Engineer: This site on a sporulation protein from Clostridia mixes aromatic and aliphatic side chains with charged groups and exposed strand backbone. An antibody Fv has to cover the greasy parts without leaving buried polar groups unpaired.

The target is: MSVSERFMTAMELPGDLSCKAPIITITGPSQVQIENYKSILSYTSEKLIVVTCQGRVILQGKNLEIFHYTTWEMEIKGQILSVMLERV

The starting Fv is: VH: QVQLVQSGAEVKKPGSSVKVSCKASGGTFIVYSFSWVRQAPGQGLEYLGEVYQNSGYTNYNKKFKGRVTITADKSTSTAYMELSSLRSEDTAVYYCARNVLRYFEPASPMEYWGQGTMVTVSS VL: DVVMTQSPLSLPVTLGQPASISCRSSQSLLYNGGDSLLNWFQQRPGQSPRRLIYKASNRSSGVPDRFSGSGSGTDFTLKISRVEAEDVGVYYCMQDLHLPYTFGQGTKLEIK

Predicted complex (target, then binder):
Amino acid sequence: MSVSERFMTAMELPGDLSCKAPIITITGPSQVQIENYKSILSYTSEKLIVVTCQGRVILQGKNLEIFHYTTWEMEIKGQILSVMLERV
Amino acid sequence: QVQLVQSGAEVKKPGSSVKVSCKASGGTFIVYSFSWVRQAPGQGLEYLGEVYQNSGYTNYNKKFKGRVTITADKSTSTAYMELSSLRSEDTAVYYCARNVLRYFEPASPMEYWGQGTMVTVSS
Amino acid sequence: DVVMTQSPLSLPVTLGQPASISCRSSQSLLYNGGDSLLNWFQQRPGQSPRRLIYKASNRSSGVPDRFSGSGSGTDFTLKISRVEAEDVGVYYCMQDLHLPYTFGQGTKLEIK
């Protein structure tokens, strides 16, 4: 809980000192790459909420899957219907 | 509570193949992959590759030039590493390790490790 | 391949004294000028490796706070503020930015 609580608190603070802007690359209707993510808030086949230091990236679609990831980027495949940036 | 249990030790002849299994249990994760790492007797650690359980996406160390195949069976939460055309220098303990992604936390590389599987290649 | 070089390779330490292990990378481990993708592992005698540190300075869950990581780019350090008997083992750095991921040679820590 402590680690998750600190992480959520840092996510909510504007201008995090270690903050690197997310880089979002959308390739056609089927693929999204997110660089500089912090964590996942929610993940279903229809909706993925990714936490970044500047706010949330919200993907909506069908058959969404985190195809692979590293500690700094992830690749999502599926039918991408929308990508929304929700600032903190 | 999270366990990675690997198959038992193997003795193989040069030129043959070996397939090591790694069964995961416990824990709740959003996404995970299995990495394979080996350690020759008295030597350091060497990365072989990884597989993502759900998507089947793989990365391989090119040093093995297609001799290694890593797969996963998501219905059994089991990863497999097959090494072909075995040589005496492939004698090593083979470890699986799990990279995990949880809600509300950063991705966690090689957080959990199996007990290791000794593979001995001798004539 | 990225070469990871550790120093020293053998580290005898008096119980209760500090220890310091260096790791140097042949290529920068900075991603986009930010995080350095460098990990530290501990392997106690007869056991599997255990991750101590990720992203150069982040301590894994359950790792005592006497372990700390520092450094950036190509030069990294693992420090143990007060060595305890349970710290005996081999320590490895590993980079996970450039495929294939590569480990240092290991540093064997022993109690005098």

Analyst: All structures and binding outcomes here are computed, and none is backed by experiment. Binder residues are marked heavy or light, and numbering is sequential along each chain rather than by an antibody scheme. Each trial is compared with the incumbent, the best design so far.

Engineer: Heavy A107, in CDR-H3, rests against target Y69. Could heavy A107P cost the binder some of its predicted grip?

Analyst: Yes, the modelled grip loosens greatly, and no reliable pose emerges. Proline restricts the backbone and removes its amide hydrogen, which may distort the loop.

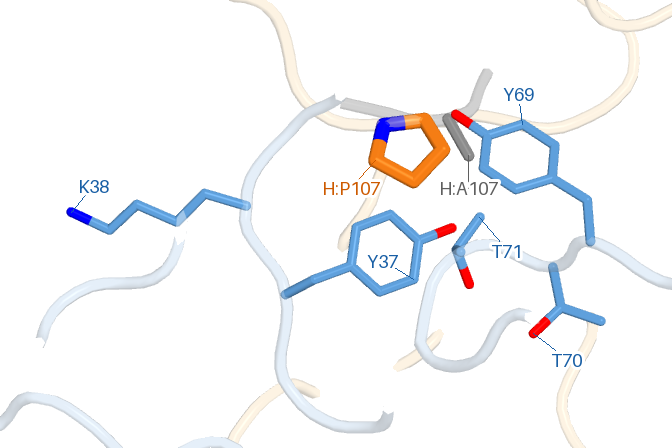
Heavy A107P near target Y69, T70 and T71, with the old side chain gray, the new one orange and target residues blue. Each close-up shows one of several predicted models, with close polar atoms joined by dashes; the discussion ignores those that don't recur across predictions.

Engineer: Does heavy A107D, at that same contact with target Y69, lose predicted affinity?

Analyst: Yes, a great deal is predicted to be lost, and the binder cannot be placed with confidence. Burying a charge beside the ring is probably costly. Both substitutions suggest a spot suited to a small, neutral residue with an ordinary backbone.

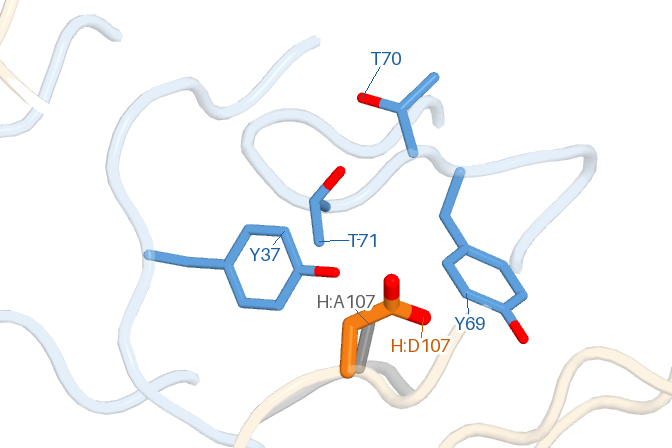
Heavy A107D beside target Y37, Y69, T70 and T71.

Engineer: Heavy I30, in CDR-H1, touches target I40 and Y43. Would one expect heavy I30M to bind less well than the incumbent?

Analyst: No, comparable binding is expected, so isoleucine stays. Methionine reaches the same two residues, suggesting that another hydrophobic chain of similar size can serve.

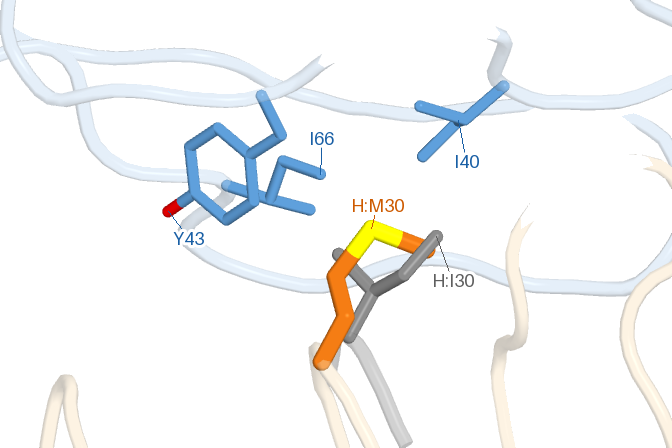
Heavy I30M with target I40, Y43 and I66.

Engineer: Heavy L101, in CDR-H3, lies against target I40 and Y69, and its backbone hydrogen-bonds to that tyrosine. Does heavy L101T leave computed affinity intact?

Analyst: No, computed affinity drops. Threonine still touches both and bonds to target Y69, but heavy N99 loses its bond to that residue, heavy Y103 its packing with target Y43, and light K55 its packing with target T71. The shorter, more polar side chain may fill the space poorly and shift its neighbours.

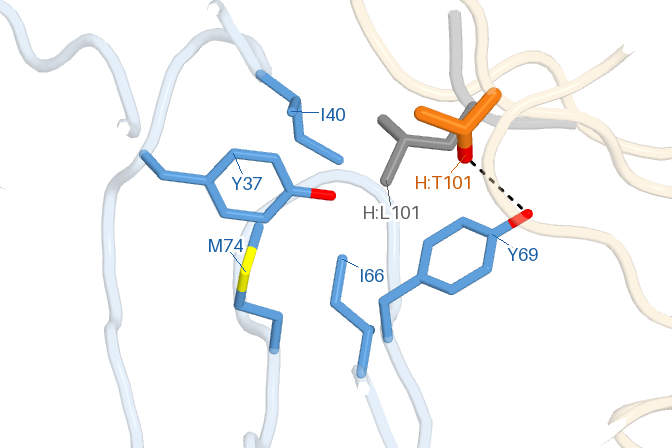
Heavy L101T among target Y37, I40, I66 and Y69.

Engineer: Heavy P106, in CDR-H3, only grazes target K38 and S39. Could heavy P106Q loosen the modelled grip?

Analyst: No, the modelled grip stays about as before, and proline remains. Glutamine just brushes target K38, so this side chain probably contributes little.

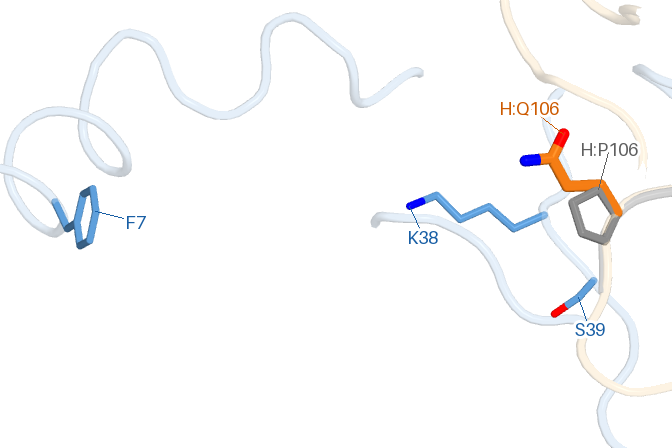
Heavy P106Q near target K38 and S39.

Engineer: Light G34, in CDR-L1, scarcely reaches target K20. Does the light G34Y variant lose predicted affinity?

Analyst: No, predicted affinity is preserved, and the incumbent stands. Tyrosine settles against target K20, while heavy V31 loses contact with target Y43. The changes may offset each other, or both may matter little.

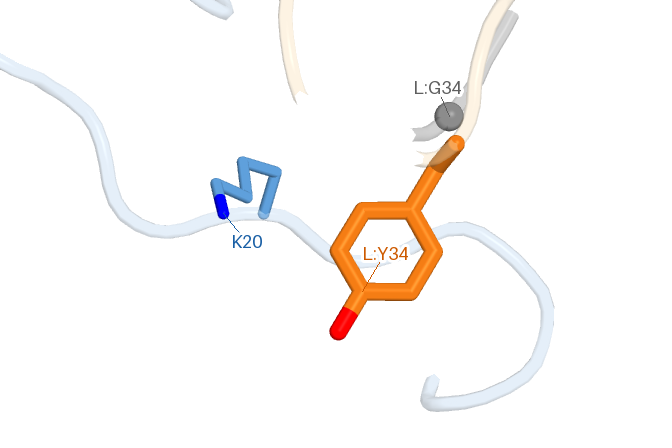
Light G34Y beside target K20.

Engineer: In CDR-H3, heavy R102 skims target I40, while heavy Y103 spans target I40, L41, S42 and Y43 and hydrogen-bonds to the Y43 backbone. Would weaker binding be expected from heavy R102Y with heavy Y103F?

Analyst: Yes, much weaker binding is predicted, with no dependable pose. Phenylalanine lacks the hydroxyl that can pair with the target's strand, which is a plausible cause, but this trial cannot separate the two mutations.

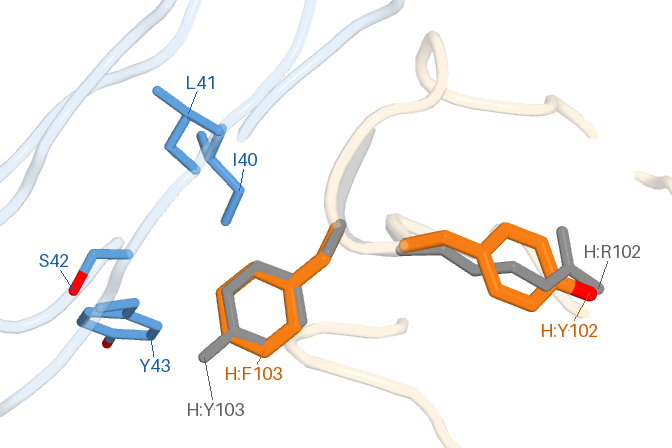
Heavy R102Y and Y103F with target I40, L41, S42 and Y43.

Engineer: The backbone of heavy N99, also in CDR-H3, bonds to target Y69. Does heavy N99I, paired with heavy Y103V at that strand contact, leave predicted affinity intact?

Analyst: No, predicted affinity falls steeply, and the binding arrangement is uncertain. Valine probably cannot reach along the strand as tyrosine does, though isoleucine could also disturb the base of the loop.

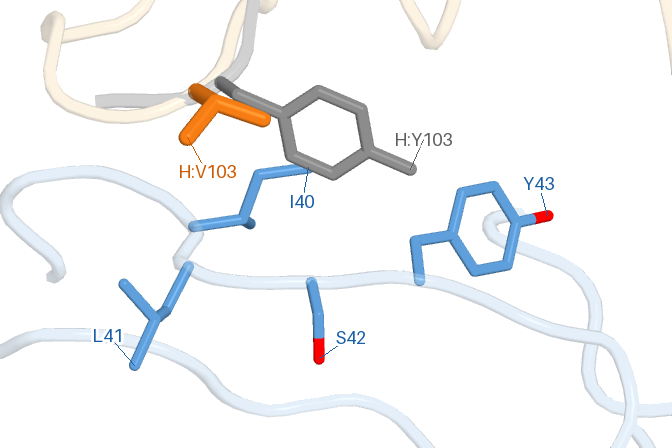
Heavy Y103V with target I40, L41, S42 and Y43.

Engineer: Could heavy Y103R alone, replacing the ring along target I40 to Y43, cost some predicted grip?

Analyst: Yes, the predicted grip loosens. Arginine keeps only the contact with target L41. Elsewhere, light D96 gains a hydrogen bond to target T71 as light K55 loses one. A flexible, charged chain seems a poor substitute for a flat ring tipped with a hydroxyl.

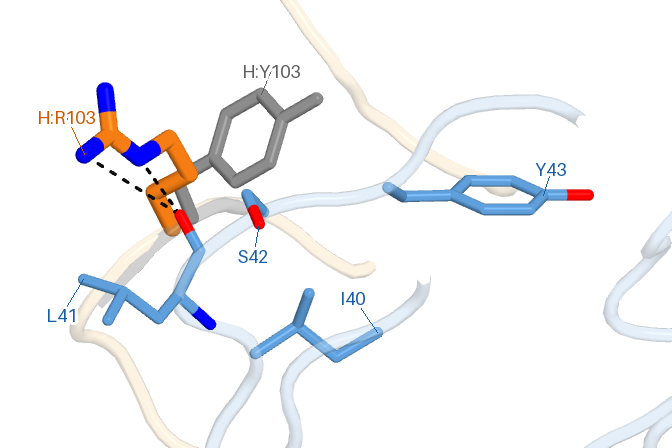
Heavy Y103R alongside target I40, L41, S42 and Y43.

Engineer: Does heavy Y103P, replacing the same strand-covering tyrosine, lose computed affinity?

Analyst: Yes, the computed loss is large, and no convincing pose remains. Proline offers neither aromatic surface nor hydroxyl and may bend the loop. Every variant lacking this tyrosine fares worse, consistent with a role as an anchor.

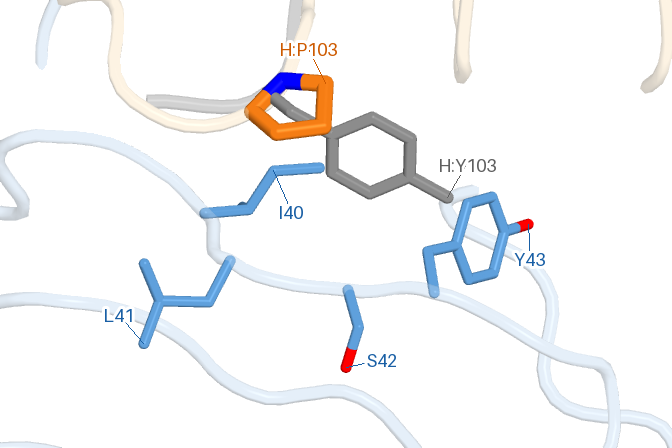
Heavy Y103P near target I40, L41, S42 and Y43.

Engineer: Heavy S33, in CDR-H1, makes glancing contact with target Y69. Would one expect heavy S33W to bind less well?

Analyst: Yes, far weaker binding is predicted, so the starting design is still the incumbent. There is no trustworthy pose to inspect, but tryptophan probably crowds the target or neighbouring binder loops. A faint contact need not mean spare room.

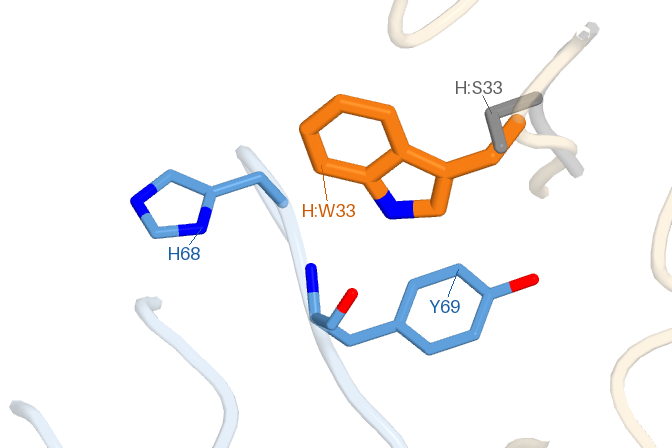
Heavy S33W, laid onto the earlier design's pose, near target H68 and Y69.

Engineer: Heavy Y52, in CDR-H2, presses on target H68 and Y69 and hydrogen-bonds to the Y69 backbone. Does heavy Y52F leave predicted affinity unchanged?

Analyst: No, predicted affinity increases greatly, and this becomes the incumbent. Phenylalanine keeps both ring contacts without the bond. Light D96 gains a hydrogen bond to target T71, heavy V31 and N99 lose their backbone bonds to target Y69, and heavy V31 leaves target Y43. Those contacts alone do not explain the gain. Perhaps burying the hydroxyl costs more than its bond repays.

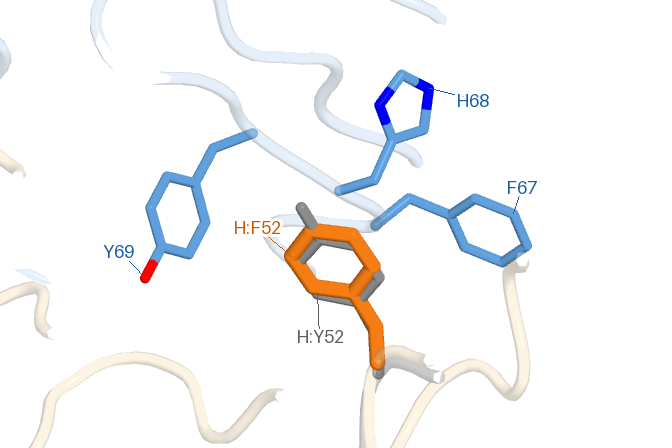
Heavy Y52F against target F67, H68 and Y69.

Engineer: In this incumbent, heavy I30 still touches target I40 and Y43, and heavy S55, in CDR-H2, contacts target F67 and bonds to its backbone. Could heavy I30L with heavy S55G weaken the modelled grip?

Analyst: No, the modelled grip is much the same, and neither is kept. Leucine holds the same partners, while glycine has no lasting contact. Hydrogen bonds appear from heavy N54 to target E65 and from the heavy L101 backbone to target Y69, although heavy Y103 stops packing against target Y43. The gains may compensate for the losses.

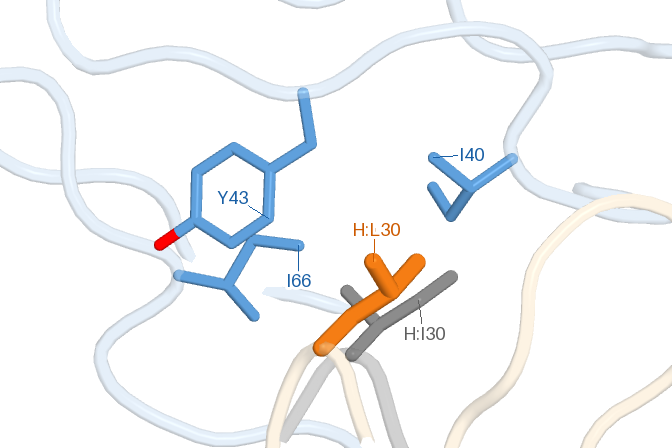
Heavy I30L with target I40, Y43 and I66.

Engineer: Heavy Y57, in CDR-H2, lies on target F67 and H68, and light L37, in CDR-L1, now meets target T71. Does heavy Y57K with light L37W lose predicted affinity?

Analyst: Yes, predicted affinity is lost. Lysine touches the same pair, and tryptophan reaches target T71 and W72. Light Y31 gains a bond to target E35, while light D96 loses its bond to target T71. Lysine may match the aromatic patch poorly, or tryptophan may displace its neighbours, but neither effect is isolated.

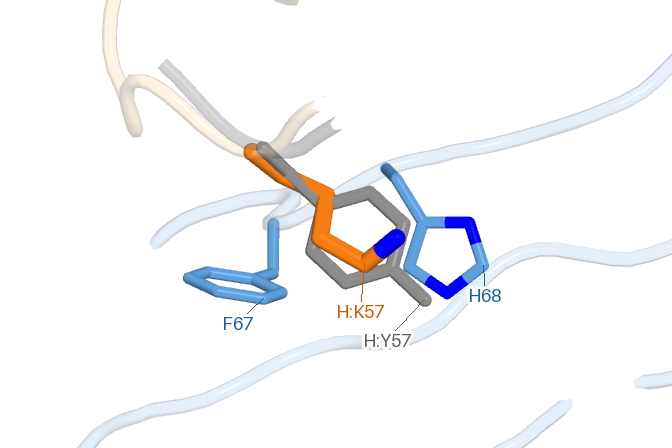
Heavy Y57K beside target F67 and H68.

Engineer: Heavy F104, in CDR-H3, touches target L41 and pairs backbone to backbone with target I40. Light Y31, in CDR-L1, contacts target N36 and W72 and bonds to the former. Does heavy F104N with light Y31H leave computed affinity where it is?

Analyst: No, computed affinity increases, and both join heavy Y52F in the incumbent. Asparagine gives up target L41 but retains the backbone bond. Histidine stays against target W72 and bonds to target E35. Target T71 gains packing from heavy P109 and a bond to its backbone from light K55. The smaller side chains may let the loops seat better, though neither mutation can take sole credit.

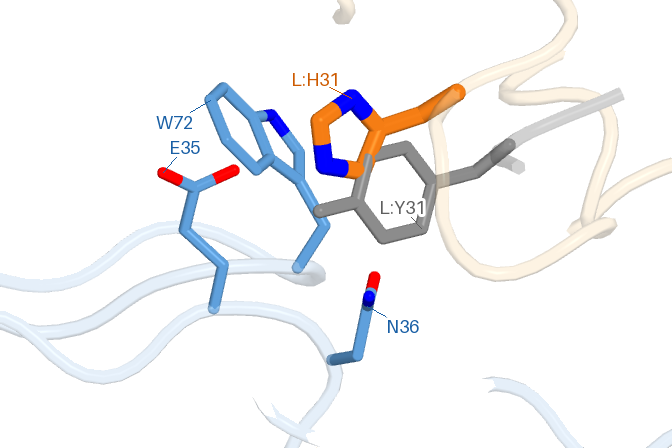
Light Y31H with target E35, N36 and W72.

Engineer: Light N32, in CDR-L1, now rests on target I23. Would weaker binding be expected from light N32D?

Analyst: No, comparable binding is predicted, so asparagine stays. Aspartate meets target K20 with a salt bridge and a backbone hydrogen bond. Heavy N54 gains a bond to target E65, and light K55 loses its bond to target T71. The new charge pair may only repay the cost of shedding water.

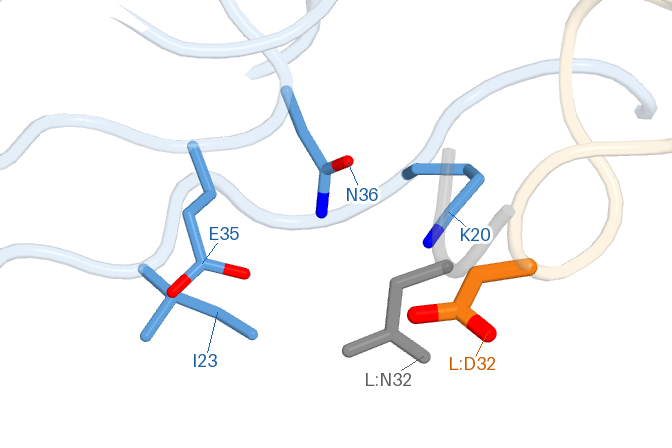
Light N32D near target K20, I23, E35 and N36.

Engineer: Heavy F52 sits against target H68 and Y69, and light G33, in CDR-L1, lightly brushes target S18, K20 and N36. Does heavy F52Y with light G33L leave predicted affinity intact?

Analyst: No, predicted affinity drops sharply. Tyrosine keeps the ring contacts and restores the bond to the target Y69 backbone, while leucine leans on target N36. This fits the earlier preference for phenylalanine, but replacing a flexible glycine could also strain the light loop.

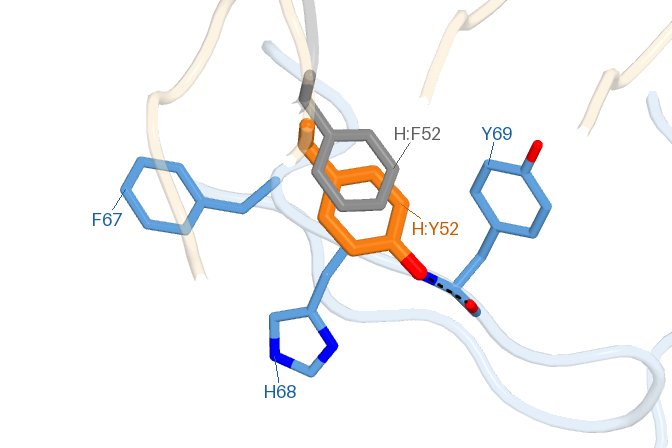
Heavy F52Y against target F67, H68 and Y69.

Engineer: Which design comes out best overall?

Analyst: The one carrying heavy Y52F, heavy F104N and light Y31H. It is predicted to bind far better than the start, with a confidently modelled interface.

Its sequence is: VH: QVQLVQSGAEVKKPGSSVKVSCKASGGTFIVYSFSWVRQAPGQGLEYLGEVFQNSGYTNYNKKFKGRVTITADKSTSTAYMELSSLRSEDTAVYYCARNVLRYNEPASPMEYWGQGTMVTVSS VL: DVVMTQSPLSLPVTLGQPASISCRSSQSLLHNGGDSLLNWFQQRPGQSPRRLIYKASNRSSGVPDRFSGSGSGTDFTLKISRVEAEDVGVYYCMQDLHLPYTFGQGTKLEIK

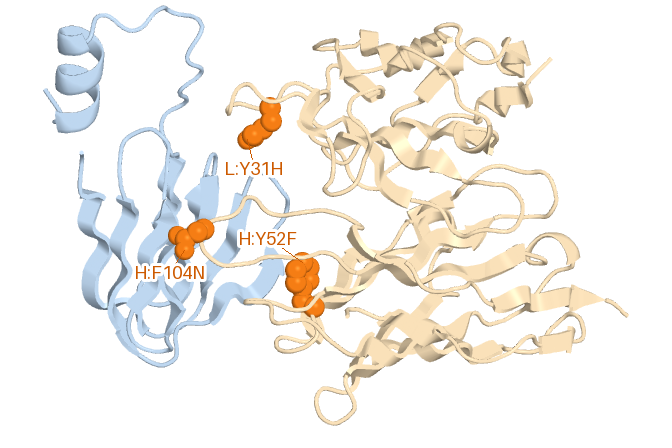
The whole final complex, with the target pale blue, the binder pale orange and the side chains that differ from the start as orange spheres.

Engineer: What does this target want from a binder?

Analyst: The predictions favor hydrophobic and aromatic cover for target F67, H68 and Y69: phenylalanine rather than tyrosine at heavy 52, leucine at heavy 101, and probably tyrosine at heavy 57. Along target I40 to Y43, they favor tyrosine at heavy 103 and retain a backbone bond from heavy 104, which needs no ring in the final design. Heavy 30 accepts similar hydrophobic side chains. Light H31, L37 and L97 surround target W72, with the histidine also bonding to target E35.

The predictions argue against bulk at heavy 33, proline or aspartate at heavy 107, threonine at heavy 101, and replacing heavy Y103. Extra contacts with target K20 bring no predicted gain, and an added hydrogen bond should be weighed against the likely cost of burying its polar group.